Researcher: The target is methyltransferase-like protein 5 from Sulfolobaceae.

Target sequence: MAQIVWHAYISGHISGKKVADLGCGTGVFCLAISLLNGYCTCIEIDLESLEVVRNLKYELGLEMDLINADATNFTGKFDTVIQNPPFGVVRRGIDLEFLKSAFNIANVIYSIHKSNTKSREIIANLAKENGFKAEVISERYKLKPYYPWHREKIYEYLVDIYFFSKLSR

Starting minibinder: SEPARIRRKFATARRKMKRLLAEADPSTPKGRRAHRLLKRATEEFEEIYEAYLRLVRERRRAAA

A model of the two together, with the target as the first chain:
Amino acid sequence: MAQIVWHAYISGHISGKKVADLGCGTGVFCLAISLLNGYCTCIEIDLESLEVVRNLKYELGLEMDLINADATNFTGKFDTVIQNPPFGVVRRGIDLEFLKSAFNIANVIYSIHKSNTKSREIIANLAKENGFKAEVISERYKLKPYYPWHREKIYEYLVDIYFFSKLSR
Amino acid sequence: SEPARIRRKFATARRKMKRLLAEADPSTPKGRRAHRLLKRATEEFEEIYEAYLRLVRERRRAAA
Repeated sequence: MAQIVWHAYISGHISGKKVADLGCGTGVFCLAISLLNGYCTCIEIDLESLEVVRNLKYELGLEMDLINADATNFTGKFDTVIQNPPFGVVRRGIDLEFLKSAFNIANVIYSIHKSNTKSREIIANLAKENGFKAEVISERYKLKPYYPWHREKIYEYLVDIYFFSKLSR
Repeated sequence: SEPARIRRKFATARRKMKRLLAEADPSTPKGRRAHRLLKRATEEFEEIYEAYLRLVRERRRAAA
């Protein structure tokens, strides 16, 4: 997870920038962004997750904004979006709804999506339709689900990390 | 206490990252070294955060 924030930082898209984390969950991106001198807004619909972020913000004295809202229908203006949308298993196409939302609020987007060939084509076409160039900056990155007590199979999710930039006009 | 210890680890990491941010100039050898150390510090921060989240989950279970 630190890898995506680091990529954005070295590209000049974090330090001194207004950054949105669409569907921030427990706030891992915003915390790292704040430590890298970014100004992060955490948008999350689940109040329990947002409470965890609020408690940590308070305990660490971090400057970041917390918004309880539906990230798929969020409006605003930011320099950068960094997001890890829920996978389509929750709701088909929800990851694309997050991406459409991101295209409406920033000209630079970093987004994590489940790795597969069909998804890359769909995402590239969606980006083009919204005036963005899409690049895969890390492919088939392994994410492991956390479960603390079972000797069951550990399922790894392969994801691609995408960078989107608004095309100049 | 464990919460206080984790908070102290965050404060230490924050100070280290702030210093490295000020030194991270990729045009110099010292700046490139600071840049590499900053990457490592960002990864260490994630580890501290994961430990914090485990503590929060344990507290929520105990309160339920």

Modeller: All structures and effects on binding here are a prediction model's presumably reasonable guesses, not measurements.

Researcher: Should the binder's L38→H variant bind worse than the starting design?

Modeller: Yes, it is predicted to bind worse. L38, on the binder's second helix, nestles against target W6, Y9 and L36. With histidine there, the binder cannot be placed reliably. A polar ring probably suits that hydrophobic patch poorly. The starting design remains the incumbent, our best so far.

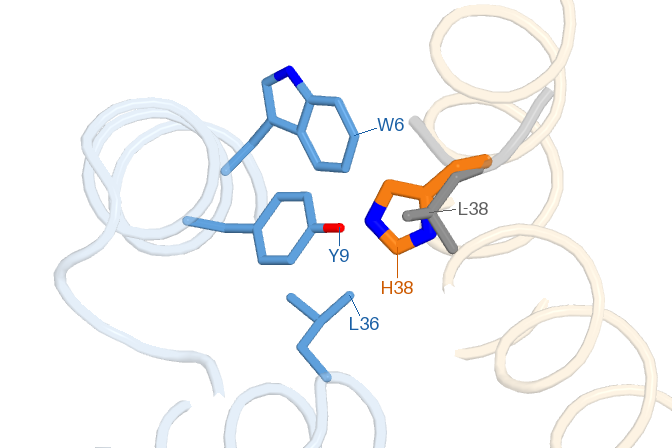
L38→H overlaid on the earlier pose, with the old side chain gray, the new one orange, and target W6, Y9 and L36 blue. Only one of the repeated predictions is pictured each time, with dashes for its possible hydrogen bonds; only those that persist from model to model count as bonds in the text.

Researcher: How does L21→I compare with the incumbent?

Modeller: It probably matches it. On the first helix, leucine touches target Y9 and L36, while isoleucine reaches only L36. Binder E50 gains packing and a hydrogen bond with target Y146, which may compensate. L21 stays.

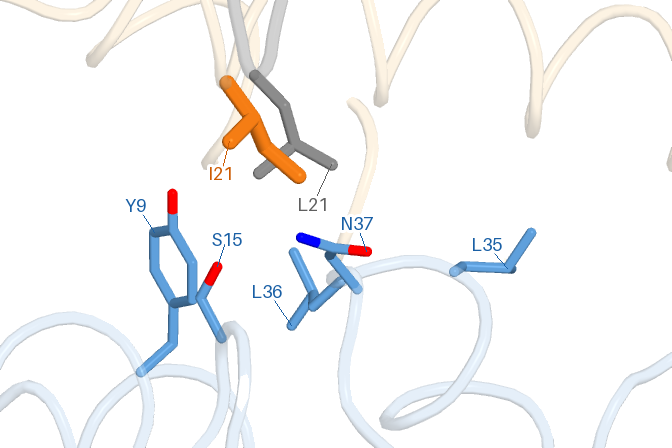
L21→I with target Y9, L35, L36 and N37.

Researcher: Would ordering A11→R give me a better binder?

Modeller: Yes, a better one is predicted. This first-helix alanine has no stable contact, and arginine only grazes target L60. Binder R14 now packs against L60, while binder Y49 loses one hydrogen bond to target T26. These small changes don't clearly explain the gain. A11→R is carried forward.

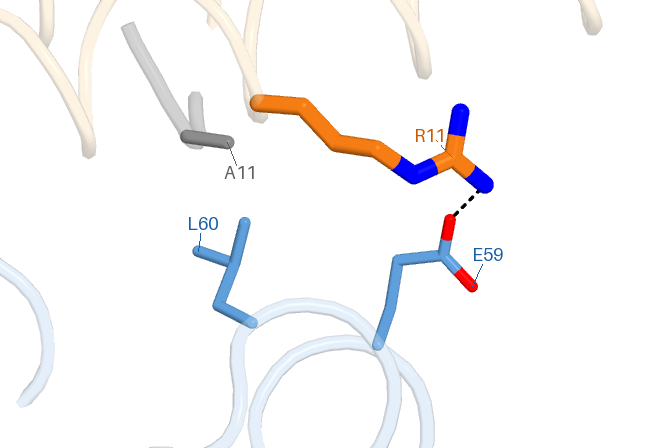
A11→R with target E59 and L60.

Researcher: Is the R14→E variant predicted to be the better binder?

Modeller: No, it is predicted worse. From the first helix, R14 lies against target L35 and L60 and hydrogen-bonds to the L60 backbone. Glutamate retains only the L35 contact. It is shorter and cannot donate a hydrogen bond to a backbone carbonyl, which likely accounts for the loss.

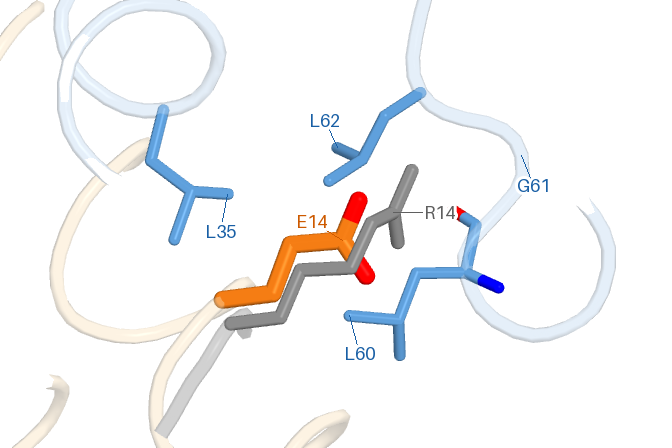
R14→E with target L35, L60, G61 and L62.

Researcher: What does E46→H do to affinity?

Modeller: Predicted affinity decreases. E46, on the second helix, hydrogen-bonds to the backbone of target M1 and A2. Histidine still touches both and adds V28, but the hydrogen bonds disappear, and binder R14 and F45 lose their packing against target L60. A carboxylate seems the better partner for the backbone NH groups at the start of the target chain.

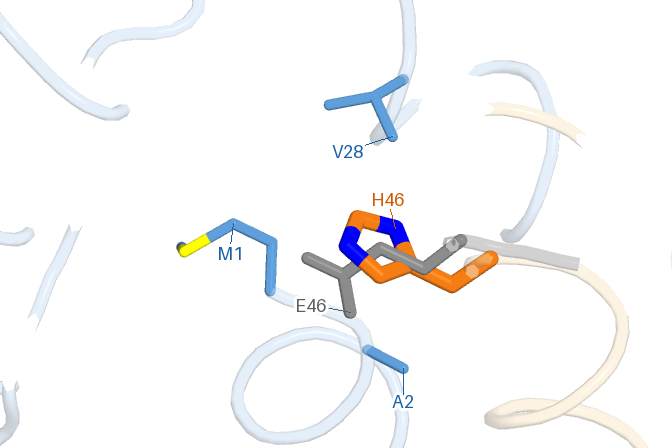
E46→H with target M1, A2 and V28.

Researcher: Does L38→R weaken the interaction?

Modeller: Yes, the modelled interaction weakens. Where leucine meets target W6, Y9 and L36, arginine merely brushes W6. The binder shifts, its F10 trading target L56 for L31 and L62, and its R14 and F45 each losing some packing. As with histidine, the patch appears to disfavor a polar side chain.

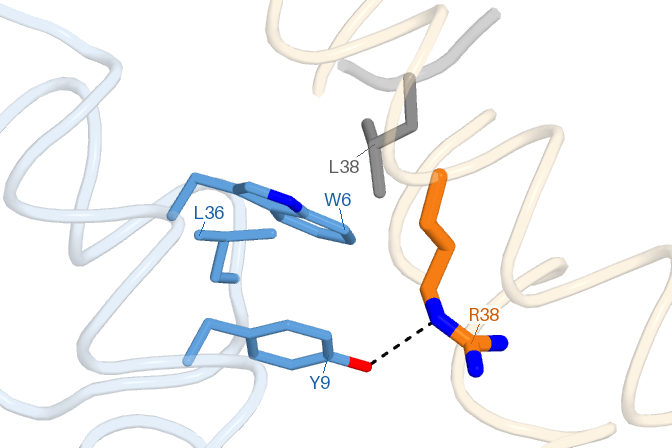
L38→R with target W6, Y9 and L36.

Researcher: Should R60→Y bind worse than the incumbent?

Modeller: No, it is expected to bind about the same. Near the end of the second helix, R60 forms a salt bridge with target E48 and rests against W149. Tyrosine keeps only the W149 contact, so either the bridge adds little or the aromatic ring makes up for it. R60 stays.

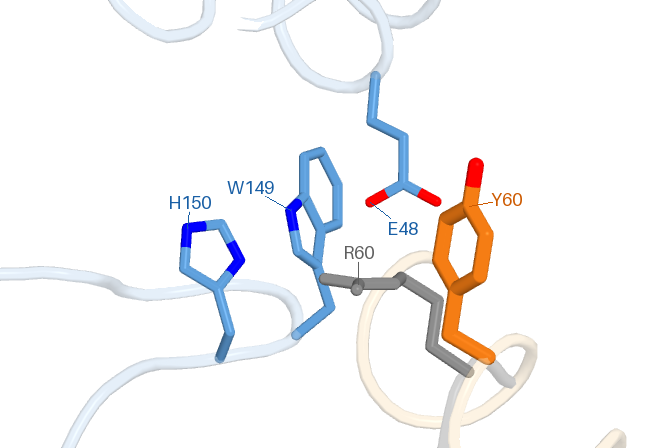
R60→Y with target E48, W149 and H150.

Researcher: How does K39→M fare against the incumbent?

Modeller: It probably underperforms. Both side chains reach target W6 from the second helix, though the variant loses the packing between binder R14 and target L60. Lysine's positive charge may favor the tryptophan ring in a way neutral methionine cannot.

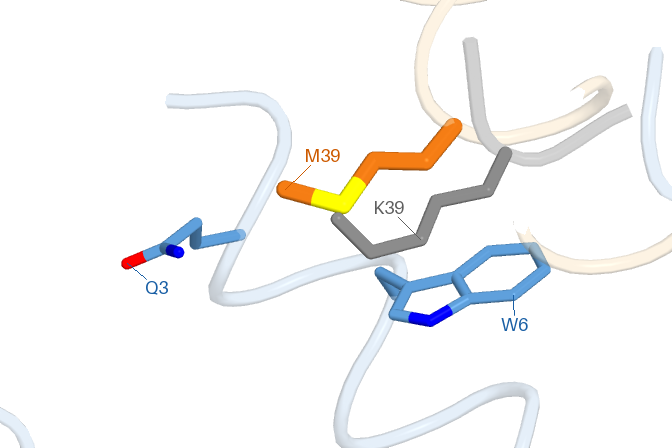
K39→M with target Q3 and W6.

Researcher: Would ordering E50→P get me a better binder?

Modeller: No, the prediction is a far worse one. Neither residue holds a lasting target contact, yet the binder moves. Its F10 loses target L56, its F45 loses target L60, and its R60 loses the bridge to target E48, although its Y52 gains a hydrogen bond to target E59. Proline lacks a backbone NH and probably distorts the second helix.

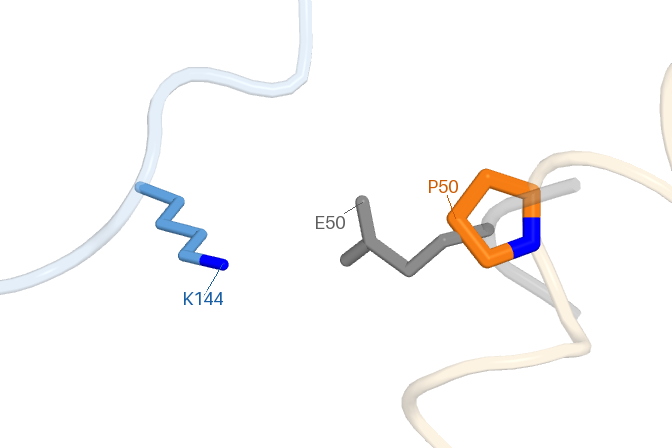
E50→P with target K144.

Researcher: Is L53→P predicted to be the better binder?

Modeller: No, it is predicted far worse. Binder L53 sits against target T26, and with proline no dependable bound arrangement emerges. Disruption of the second helix is again plausible, though it cannot be separated from the loss of leucine's packing.

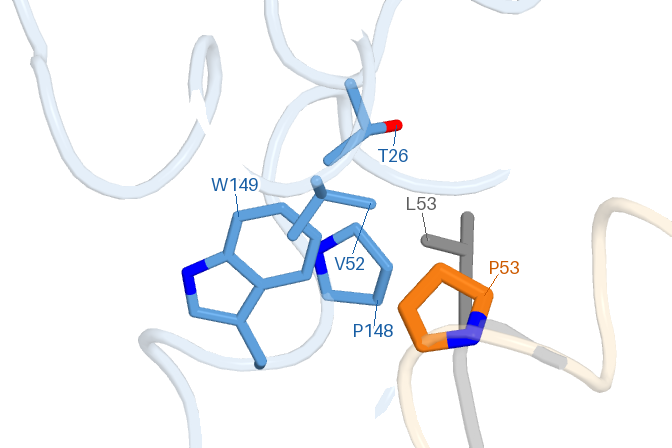
L53→P overlaid on the earlier pose, with target T26, V52, P148 and W149.

Researcher: What is the effect of K39→E on affinity?

Modeller: Computed affinity falls. Glutamate still touches target W6. Binder T42 gains contact with target A2 and binder Y49 regains a hydrogen bond to target T26, while binder F45 loses target L60. Both replacements for K39 keep the W6 contact yet do worse, suggesting that the positive charge matters.

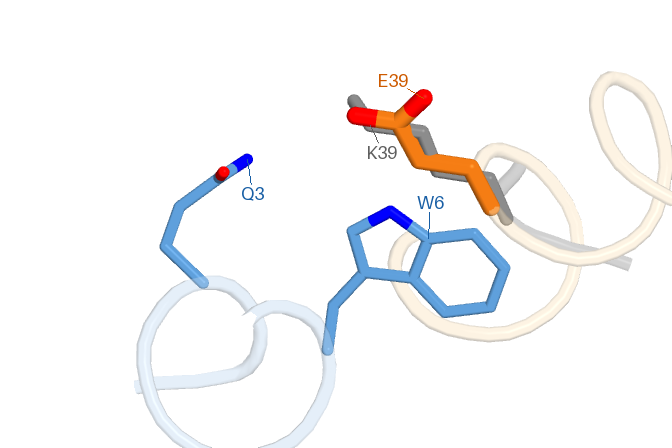
K39→E with target Q3 and W6.

Researcher: Does Y49→H weaken the interaction?

Modeller: No, it is predicted to tighten. On the second helix, histidine preserves tyrosine's hydrogen bond to the target T26 backbone and its packing against T26 and V28, but gives up L31 and L56. Meanwhile binder Y52 reaches target V52, and binder L53 reaches target P148. The smaller ring may let the neighboring turn settle more snugly. Y49→H joins A11→R in the incumbent.

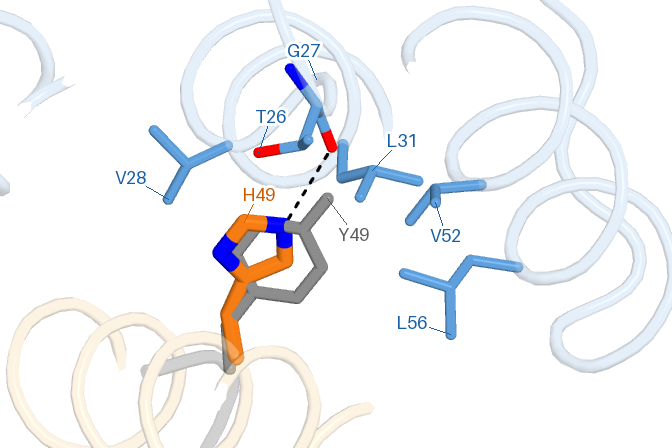
Y49→H with target T26, V28, L31, V52 and L56.

Researcher: Should A64→Q bind worse than that incumbent?

Modeller: No, about the same is expected. The binder's last residue lies in a loop, where alanine just skims target R151 and glutamine finds no regular partner. It seems too peripheral to matter much, and A64 stays.

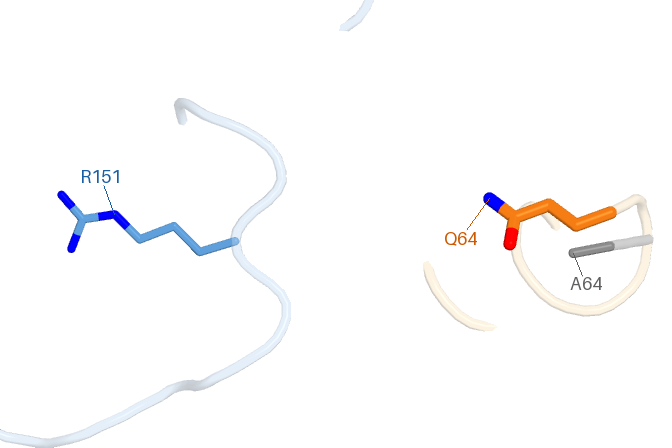
A64→Q with target R151.

Researcher: How does F10→W compare with the incumbent?

Modeller: It probably underperforms by a wide margin. F10, on the first helix, fits against target L56 and L60. Tryptophan leaves L56, spreads across L31, L35, L60 and L62, and hydrogen-bonds to the L60 backbone. Binder H49 and Y52 gain contacts too.

However, binder R14 loses its packing against target L35 and its own bond to the L60 backbone, and binder R11 loses a salt bridge it makes with target E59 in the incumbent. The larger ring may displace interactions worth more than those it adds.

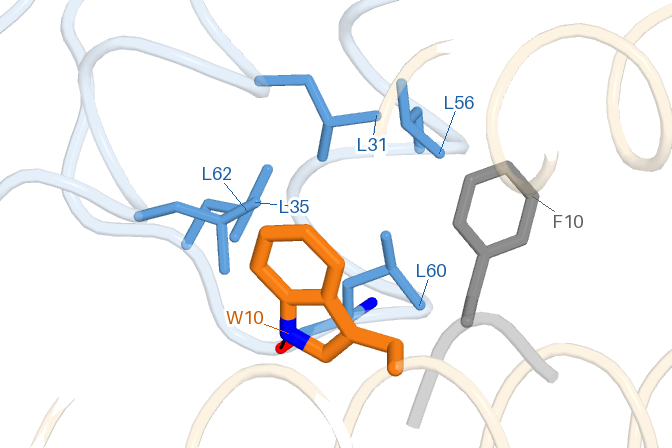
F10→W with target L31, L35, L56, L60 and L62.

Researcher: Would ordering L38→I improve on what I have?

Modeller: No, it is predicted to be a far worse binder. Isoleucine keeps target W6 and Y9 but misses L36. Binder R14 and F45 lose their packing against target L60, though R14 gains a hydrogen bond to the target G61 backbone, and the bridge to target E59 passes from binder R11 to R7. Hydrophobicity alone appears insufficient: isoleucine branches closer to the backbone and may not fill the space as leucine does.

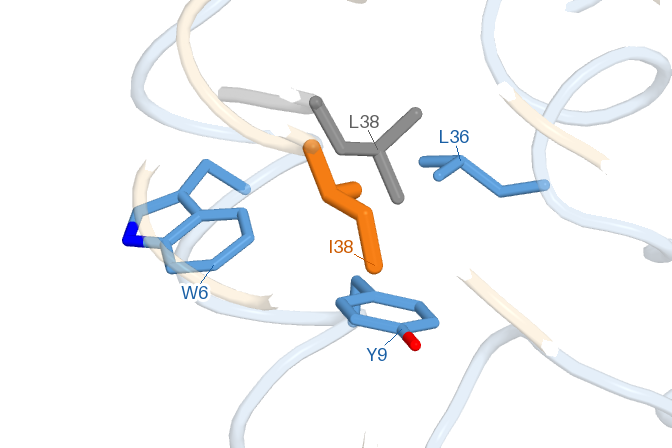
L38→I with target W6, Y9 and L36.

Researcher: Is the H35→M variant predicted to be the better binder?

Modeller: Yes, it is predicted better. Both residues lean on target W6 from the second helix. Binder L21 loses contact with target N37, and binder R57 loses a hydrogen bond to the target P148 backbone, so the contacts don't explain the gain. Flexible, nonpolar methionine may simply fit the tryptophan better. H35→M is carried forward.

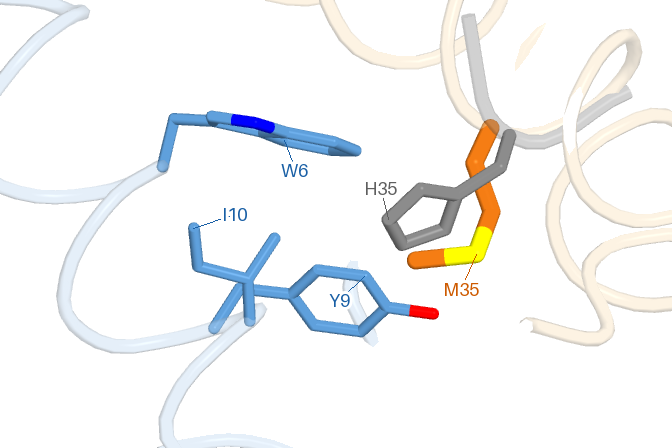
H35→M with target W6, Y9 and I10.

Researcher: Which design is best overall?

Modeller: A11→R/H35→M/Y49→H, which is predicted to bind far better than the start and has a confidently modelled interface.

Final sequence: SEPARIRRKFRTARRKMKRLLAEADPSTPKGRRAMRLLKRATEEFEEIHEAYLRLVRERRRAAA

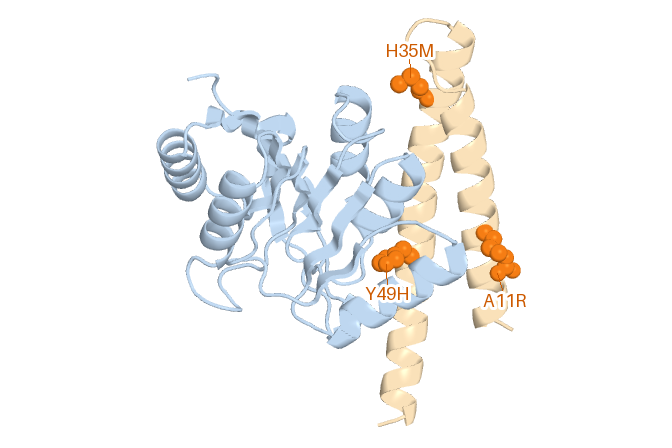
The whole final complex, with the target pale blue, the binder pale orange and the side chains that differ from the start as orange spheres.

Researcher: What does this target want from a binder?

Modeller: The predictions favor well-fitted hydrophobic side chains, supported by hydrogen bonds to the target's backbone. Around target W6, Y9 and L36, they favor leucine at binder position 38, methionine over histidine at 35, and positively charged lysine at 39. Around target L56 to L60, they favor phenylalanine at binder position 10 and arginines at 11 and 14. Glutamate at 46 suits the backbone at target A2, and histidine does better than tyrosine at 49, beside target T26.

Binder M17 and F45 also cover target leucines, although no variant tests them. Positions 21, 60 and 64 each tolerate the one replacement tried.

The predictions disfavor proline within the second helix, polar residues or isoleucine at 38, tryptophan at 10, losing the positive charge at 39, and giving up the hydrogen bonds that positions 14 and 46 make to the target's backbone.